Client: The target is an Arm DNA-binding domain-containing protein from Flavobacteriaceae: MTIMRTSNTFSVLFWVDPKREVNHHVMIYARITVNQKRVLVSLKQKISIDLWDFQKRRAKGSSTKAKQINHYLDSVKARFFHCYQELTSKGKKLQES

The starting nanobody, numbered sequentially, is: QVQLVETGGGSVQAGDSLTLSCAASERISRILVIGWYRQVPGKEREPVAALIVVLDIPNYADSVEGRFTISRDNAKNTMYLRMSSLKPEDTAVYYCAATVITRGAGLLTYWGQGTQVTVSS

The two are predicted to dock like this:
């Protein structure tokens, strides 16, 4: 039972840039990180800056709008995670010997 | 290893249209982000348009939004950039780029060789 100590890490974080606010709204971006490498993409989804929770990186509260946005963000994470799983399925074989 | 081959560059007049093609050696569905960058000599390479493949969401630079359209043909593993209402400031070398998840390196971006687009007044 020798397991390579190399870990494959994967995360999706959402963020906004408050310096790019237009009409009280900011664009939501996703930062995808794989083994310390990153790509940043726009989700083409805007949110009122007052509705964004900067600490939790999600919409605040439980309003219909906040729930809609957070459901969308959850679906984005799930789709990227599924993509990651499909693209890395061969990697485990290379680490077994 | 993803190989990318750009075609479709050339010289046109302001107001004309031009379509760039990027043929990928990998199925586009296995690519995380694929798109176009451009570079003017003496300046940094800048993003022009990209497709977030898993979400099917195009991203465009502000300077080209409304004029450029990114599209794909999955059967041919080919990405297109349709450029309309071209301006002299669109003159640049255009590069296709693909970001993939790799088992050993995490994320890697592969680049094409570039194709020149020249727009004259």
């Amino acid at each position: 039972m020798t397991i390579m100590r190399t870990s494959n890490t994967f995360s999706v974080l959402f963020w906004v840039d408050p310096k790019r606010e237009v009409n009280h709204h900011v664009m939501i971006y996703a930062r995808i990180t794989v083994n310390q490498k990153r790509v940043l993409v726009s989700l083409k989804q805007k949110i009122s800056i007052d509705l964004w929770d900067f600490q939790k990186r999600r919409a605040k509260g439980s309003s219909t709008k906040a729930k809609q946005i957070n459901h969308y963000l959850d679906s984005v994470k799930a789709r990227f995670f599924h993509c990651y799983q499909e693209l890395t399925s061969k990697g485990k074989k290379l680490q077994e010997s | 290893q993803v190989q990318l081959v750009e075609t479709g560059g050339g010289s046109v007049q302001a107001g004309d249209s031009l379509t760039l093609s990027c043929a990928a050696s990998e199925r586009i569905s296995r690519i995380l982000v694929i798109g176009w960058y451009r570079q003017v000599p003496g300046k940094e390479r800048e993003p022009v348009a990209a497709l977030i493949v898993v979400l099917d969401i195009p991203n465009y630079a502000d300077s080209v939004e409304g004029r450029f359209t990114i599209s794909r043909d999955n059967a041919k593993n080919t990405m297109y950039l349709r450029m309309s209402s071209l301006k002299p400031e669109d003159t640049a070398v255009y590069y296709c780029a693909a970001t993939v998840i790799t088992r050993g390196a995490g994320l890697l971006t592969y680049w094409g060789q570039g194709t020149q687009v020249t727009v004259s007044s």

Consultant: All structures and effects here come from computer prediction, and real binding may differ.

Client: In the binder, L55 rests on target V76, R79 and F80, while A105 grazes target K37. Is L55V/A105K predicted to be a weaker or stronger partner?

Consultant: Weaker, it appears, with no dependable binding pose. Valine may be too short to reach that helix, or the new lysine may repel target K37. The starting design remains our reference.

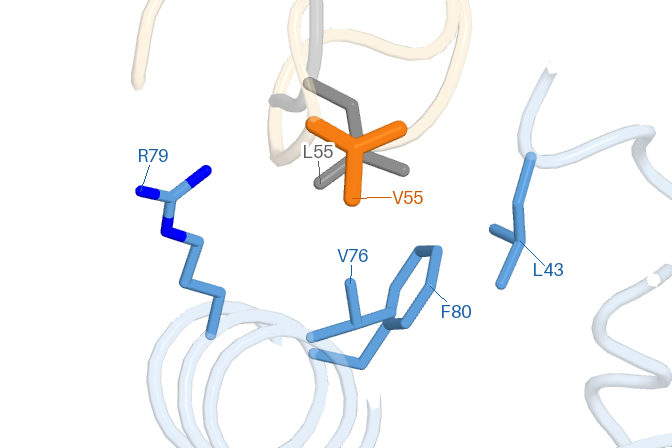
L55V near target V76, R79 and F80, with old side chains gray, new ones orange and target residues blue. Only one of the repeated predictions is pictured each time, with dashes for its possible hydrogen bonds; only those that persist from model to model count as bonds in the text.

Client: I52 sits against target V41 and F80, and P58 brushes target K44. Does I52K/P58A weaken or strengthen predicted binding?

Consultant: It weakens it greatly, and the pose becomes uncertain. Putting a charge against two hydrophobic side chains is the likelier cause.

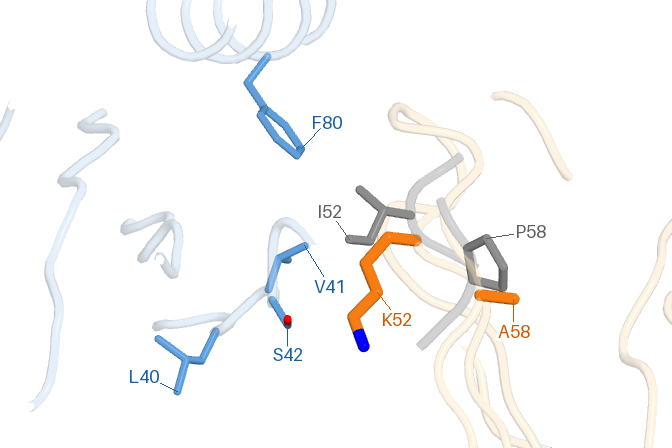
I52K/P58A near target V41, S42 and F80.

Client: In CDR1, R30 contacts target L87, and L32 contacts target F80. Is R30D/L32P a stronger predicted binder than the reference?

Consultant: No, far weaker, with no reliable placement. Proline may distort the loop, and aspartate is a poor neighbor for leucine.

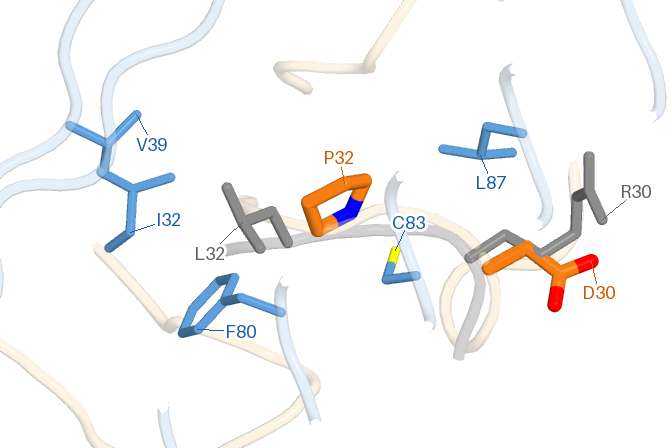
R30D/L32P near target F80, C83 and L87.

Client: I31 has no lasting target contact, and V33 just reaches target V39 and V41. How does predicted affinity change with I31S/V33I?

Consultant: It rises, making this mutant the reference. I33 settles against target V39, while S31 remains without steady contact. The extra carbon at 33 plausibly fills a gap, though serine may also help.

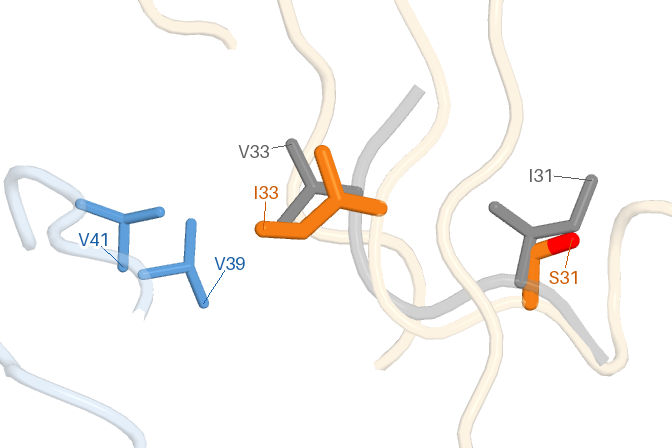
I31S/V33I near target V39 and V41.

Client: In CDR3, R103 skims target T88 and K90, and L107 lies across target V34, K37, R38 and V39. Is predicted binding enhanced by R103Y/L107Q?

Consultant: No, sharply diminished, and no clear pose emerges. Polar glutamine probably replaces leucine poorly against the two valines, although tyrosine could contribute.

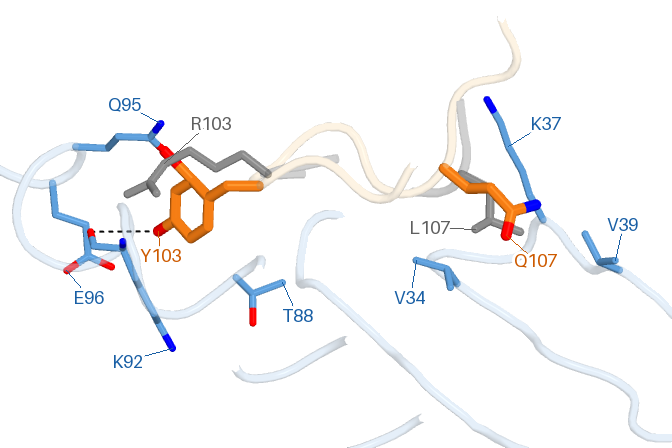
R103Y/L107Q near target V34, K37, V39 and T88.

Client: R30 now lightly touches target E86, L87 and K90. N59 lies against target S42 and hydrogen-bonds to its backbone. Is R30V/N59H a weaker or stronger partner in the prediction?

Consultant: Much weaker, it appears, without a trustworthy pose. Histidine's ring may not reproduce asparagine's fit against that strand.

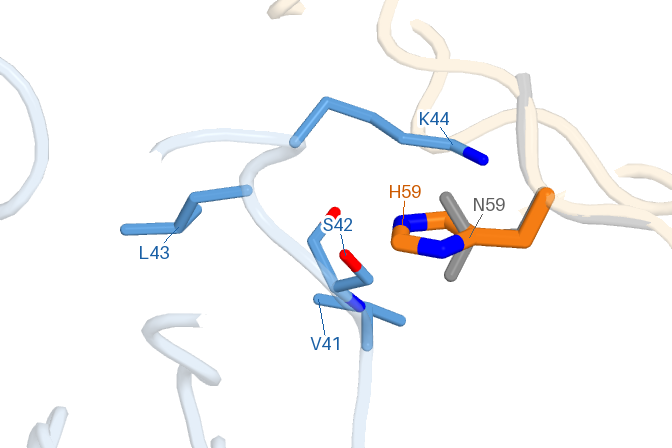
N59H, overlaid on the reference pose, near target V41, S42 and K44.

Client: I52 contacts target V41 and F80, and V54 contacts target R79 and F80. Does I52L/V54R weaken or strengthen modelled binding?

Consultant: It weakens it severely, leaving the placement unresolved. Arginine may crowd and repel target R79, and leucine's different branching may fit less well.

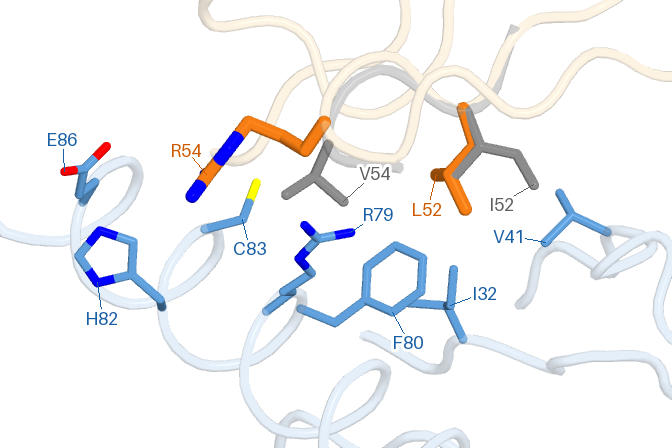
I52L/V54R, overlaid on the reference pose, near target V41, R79 and F80.

Client: S29 has no consistent target contact, and P58 only grazes target K44. Is S29T/P58T predicted to bind more strongly than the reference?

Consultant: Yes, and it becomes the reference. Neither threonine adds a contact, though binder R103 now rests on target T88. The contacts don't fully explain the gain; loop shape may matter.

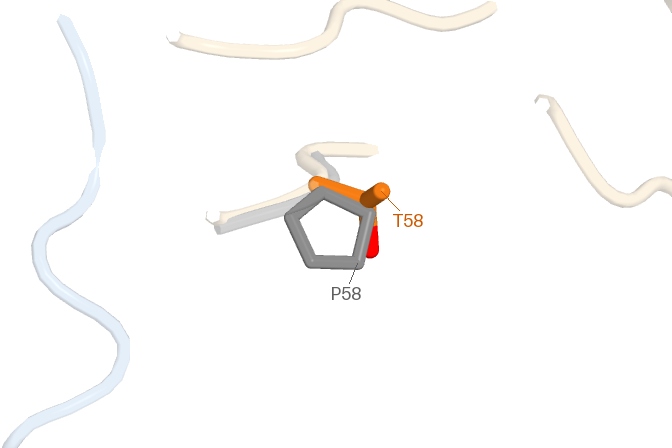
P58T, with no target residue close enough to show.

Client: N59 bonds to the backbone of target S42, and L107 covers target V34 and K37 through V39. What happens to predicted affinity with N59W/L107E?

Consultant: It falls steeply, with no credible pose. Tryptophan may be too large at 59. Glutamate might seem suited to target K37 and R38, but probably sacrifices hydrophobic packing.

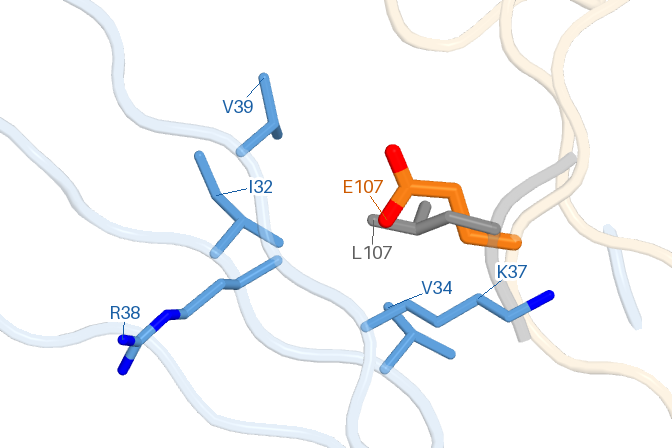
L107E, overlaid on the reference pose, near target V34, K37, R38 and V39.

Client: R30 brushes target L87 and L94, and L32 leans on target F80. Is modelled binding enhanced by R30Q/L32M?

Consultant: Yes, enhanced, so this is the new reference. Q30 grazes target C83, and M32 has no steady contact. The binder shifts: its I101 gains target F80 and loses L87, while its R103 trades target T88 for Y84. The benefit may come from this reseating against the helix.

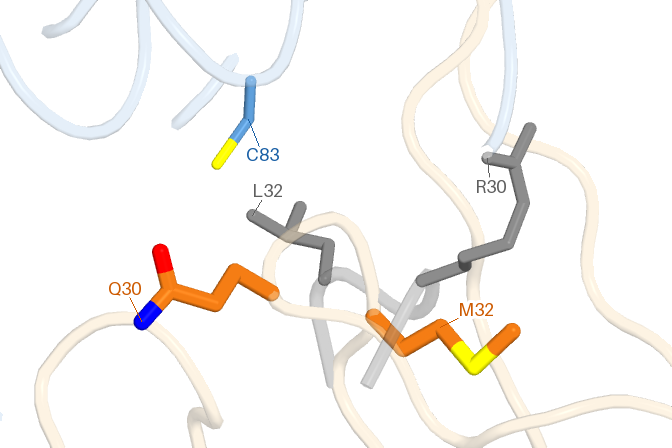
R30Q/L32M near target C83, with the old binder overlaid on the new pose.

Client: I52 meets target V41 and F80, and I57 meets target L43 and K44. Is I52V/I57P expected to be a weaker or stronger partner?

Consultant: Far weaker, it appears, and the pose is uncertain. Both mutations trim hydrophobic side chains, and proline may also bend CDR2.

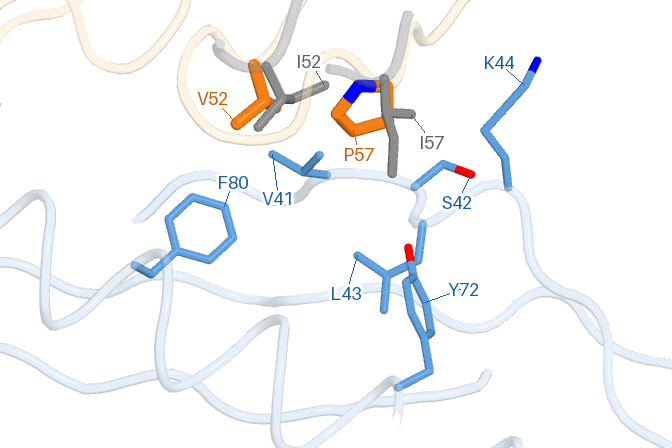
I52V/I57P near target V41, L43, K44 and F80.

Client: S31 now rests on target C83, and N59 keeps its bond to target S42. Does S31G/N59L weaken or strengthen predicted binding?

Consultant: It weakens it greatly, with no settled pose. Leucine's side chain cannot hydrogen-bond, and glycine may loosen CDR1.

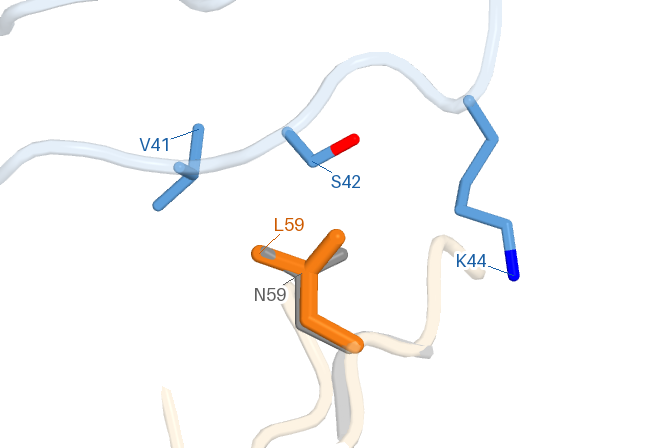
N59L, overlaid on the reference pose, near target V41, S42 and K44.

Client: V54 nestles against target R79, F80 and C83, and N59 against target S42. Is V54Y/N59E a stronger predicted binder than the reference?

Consultant: No, much weaker, and it cannot be placed reliably. Tyrosine may crowd the helix, while glutamate is longer than asparagine and lacks its side-chain hydrogen-bond donor.

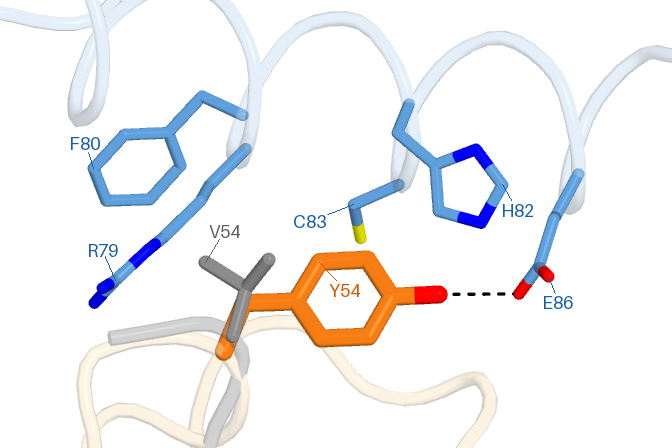
V54Y near target R79, F80 and C83.

Client: S31 touches target C83, and N59 bonds to target S42. How does predicted affinity respond to S31Y/N59K?

Consultant: It drops sharply, with no convincing pose. Tyrosine may overfill serine's space, and lysine brings a long, positive side chain near target K44.

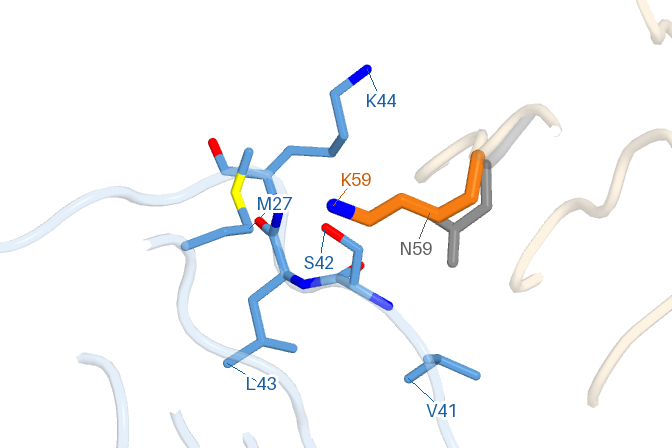
N59K, overlaid on the reference pose, near target S42 and K44.

Client: T58 skims target K44, beside N59's contact with target S42. Is predicted binding enhanced by T58Y/N59Q?

Consultant: No, greatly diminished. Y58 makes a backbone hydrogen bond to target K44, and Q59 keeps the bond to target S42 but loses the packing. The binder shifts: M32 gains target F80, I101 trades target F80 for L87, and R103 leaves target Y84. Hydrogen bonds apparently cannot offset the altered fit.

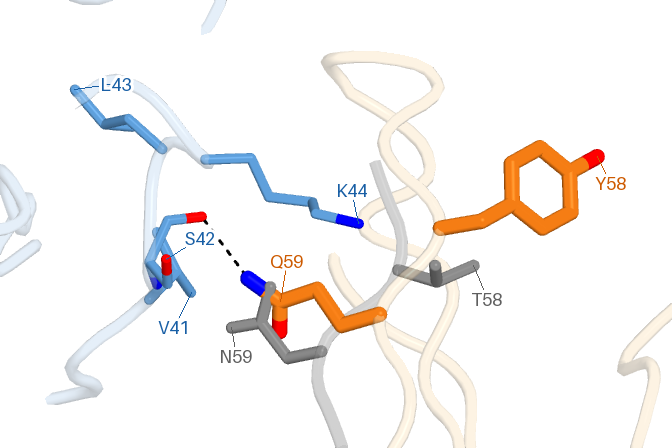
T58Y/N59Q near target S42, L43 and K44.

Client: V54 contacts target R79, F80 and C83, and I101 shares the latter two. Is V54T/I101V a weaker or stronger predicted partner?

Consultant: Far weaker, it appears. T54 makes a backbone hydrogen bond to target R79 but loses C83. In a shifted pose, V101 moves to target Y84 and L87, M32 gains target F80, and R103 loses target Y84. Less hydrophobic packing around target C83 may be the cost.

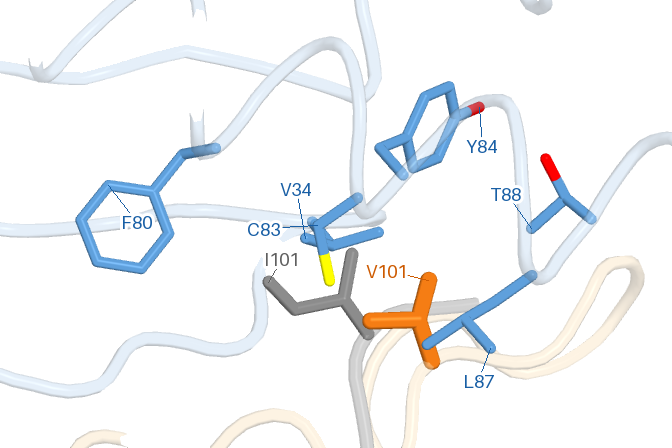
I101V near target F80, C83, Y84 and L87.

Client: L55 lies on target V76, R79 and F80, and T102 brushes target V34 and Y84. Does L55F/T102S weaken or strengthen modelled binding?

Consultant: It weakens it severely, with no dependable pose. Given the L55V mutant, this site may need leucine's particular shape, though neither mutation appears alone.

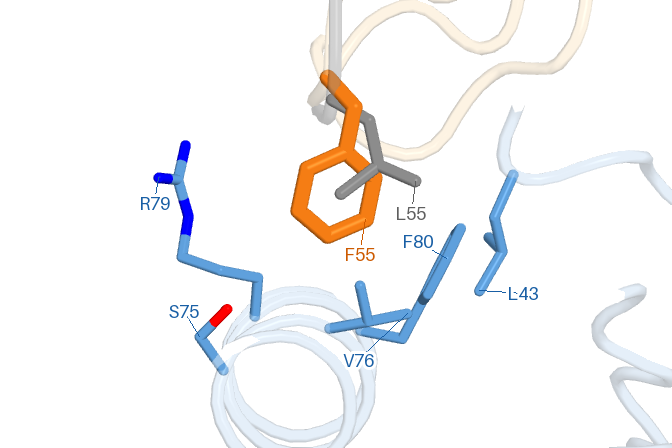
L55F near target V76, R79 and F80.

Client: Q30 grazes target C83, and L107 spans target V34 and K37 through V39. Is Q30V/L107W predicted to bind more strongly than the reference?

Consultant: No, weaker. V30 has no steady contact. W107 keeps leucine's contacts and also lies against target I32, hydrogen-bonding to its backbone. But the binder shifts: I52 and I101 lose target F80, and R103 loses target Y84, although M32 gains target F80 and C83, and I101 gains target V34. The large ring may pry the binder from its seat.

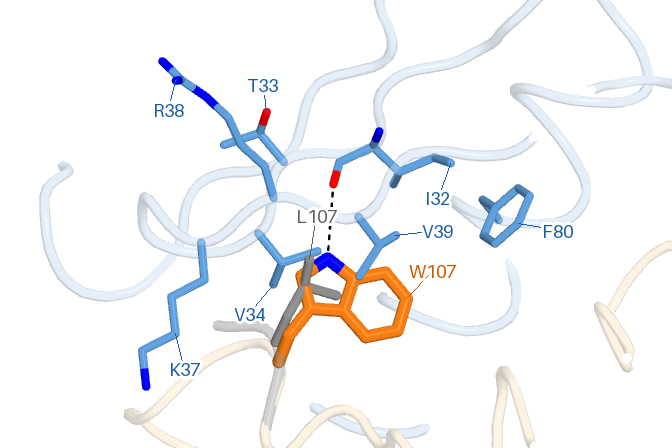
L107W near target I32, V34, V39 and F80.

Client: Which design is best overall?

Consultant: The one carrying S29T/R30Q/I31S/L32M/V33I/P58T, predicted to bind far better than the start, with a confidently modelled interface: QVQLVETGGGSVQAGDSLTLSCAASERITQSMIIGWYRQVPGKEREPVAALIVVLDITNYADSVEGRFTISRDNAKNTMYLRMSSLKPEDTAVYYCAATVITRGAGLLTYWGQGTQVTVSS

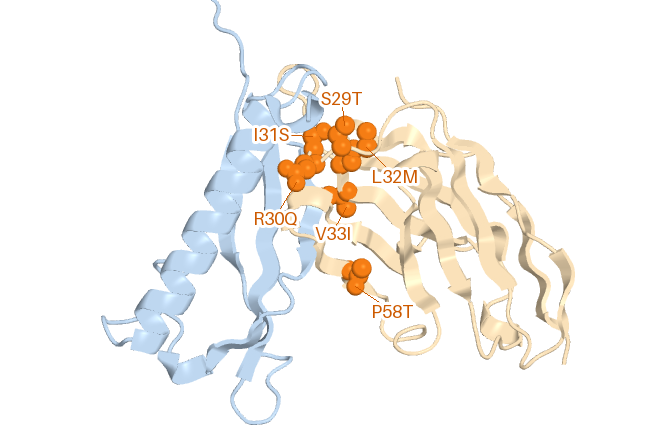
The final complex, with the target pale blue, the binder pale orange and changed side chains as orange spheres.

Client: What does this target want from a binder?

Consultant: The predictions favor closely fitted aliphatic side chains around target F80: binder I52, V54, L55 and I101. Along the target's strands and adjoining loop, they favor I33 and L107 against V39, I57 against L43 and K44, and asparagine at 59 bonding to the backbone of S42. Binder S31 suits target C83, and R103 lies along target Y84 and L87.

Mutations come in pairs, so individual credit is inferred. Still, the predicted gains come from modest changes in CDR1 and at position 58, with the core residues retained. The predictions argue against charges or large rings at the hydrophobic contacts, trimming those side chains, replacing N59, and adding hydrogen bonds at the expense of packing.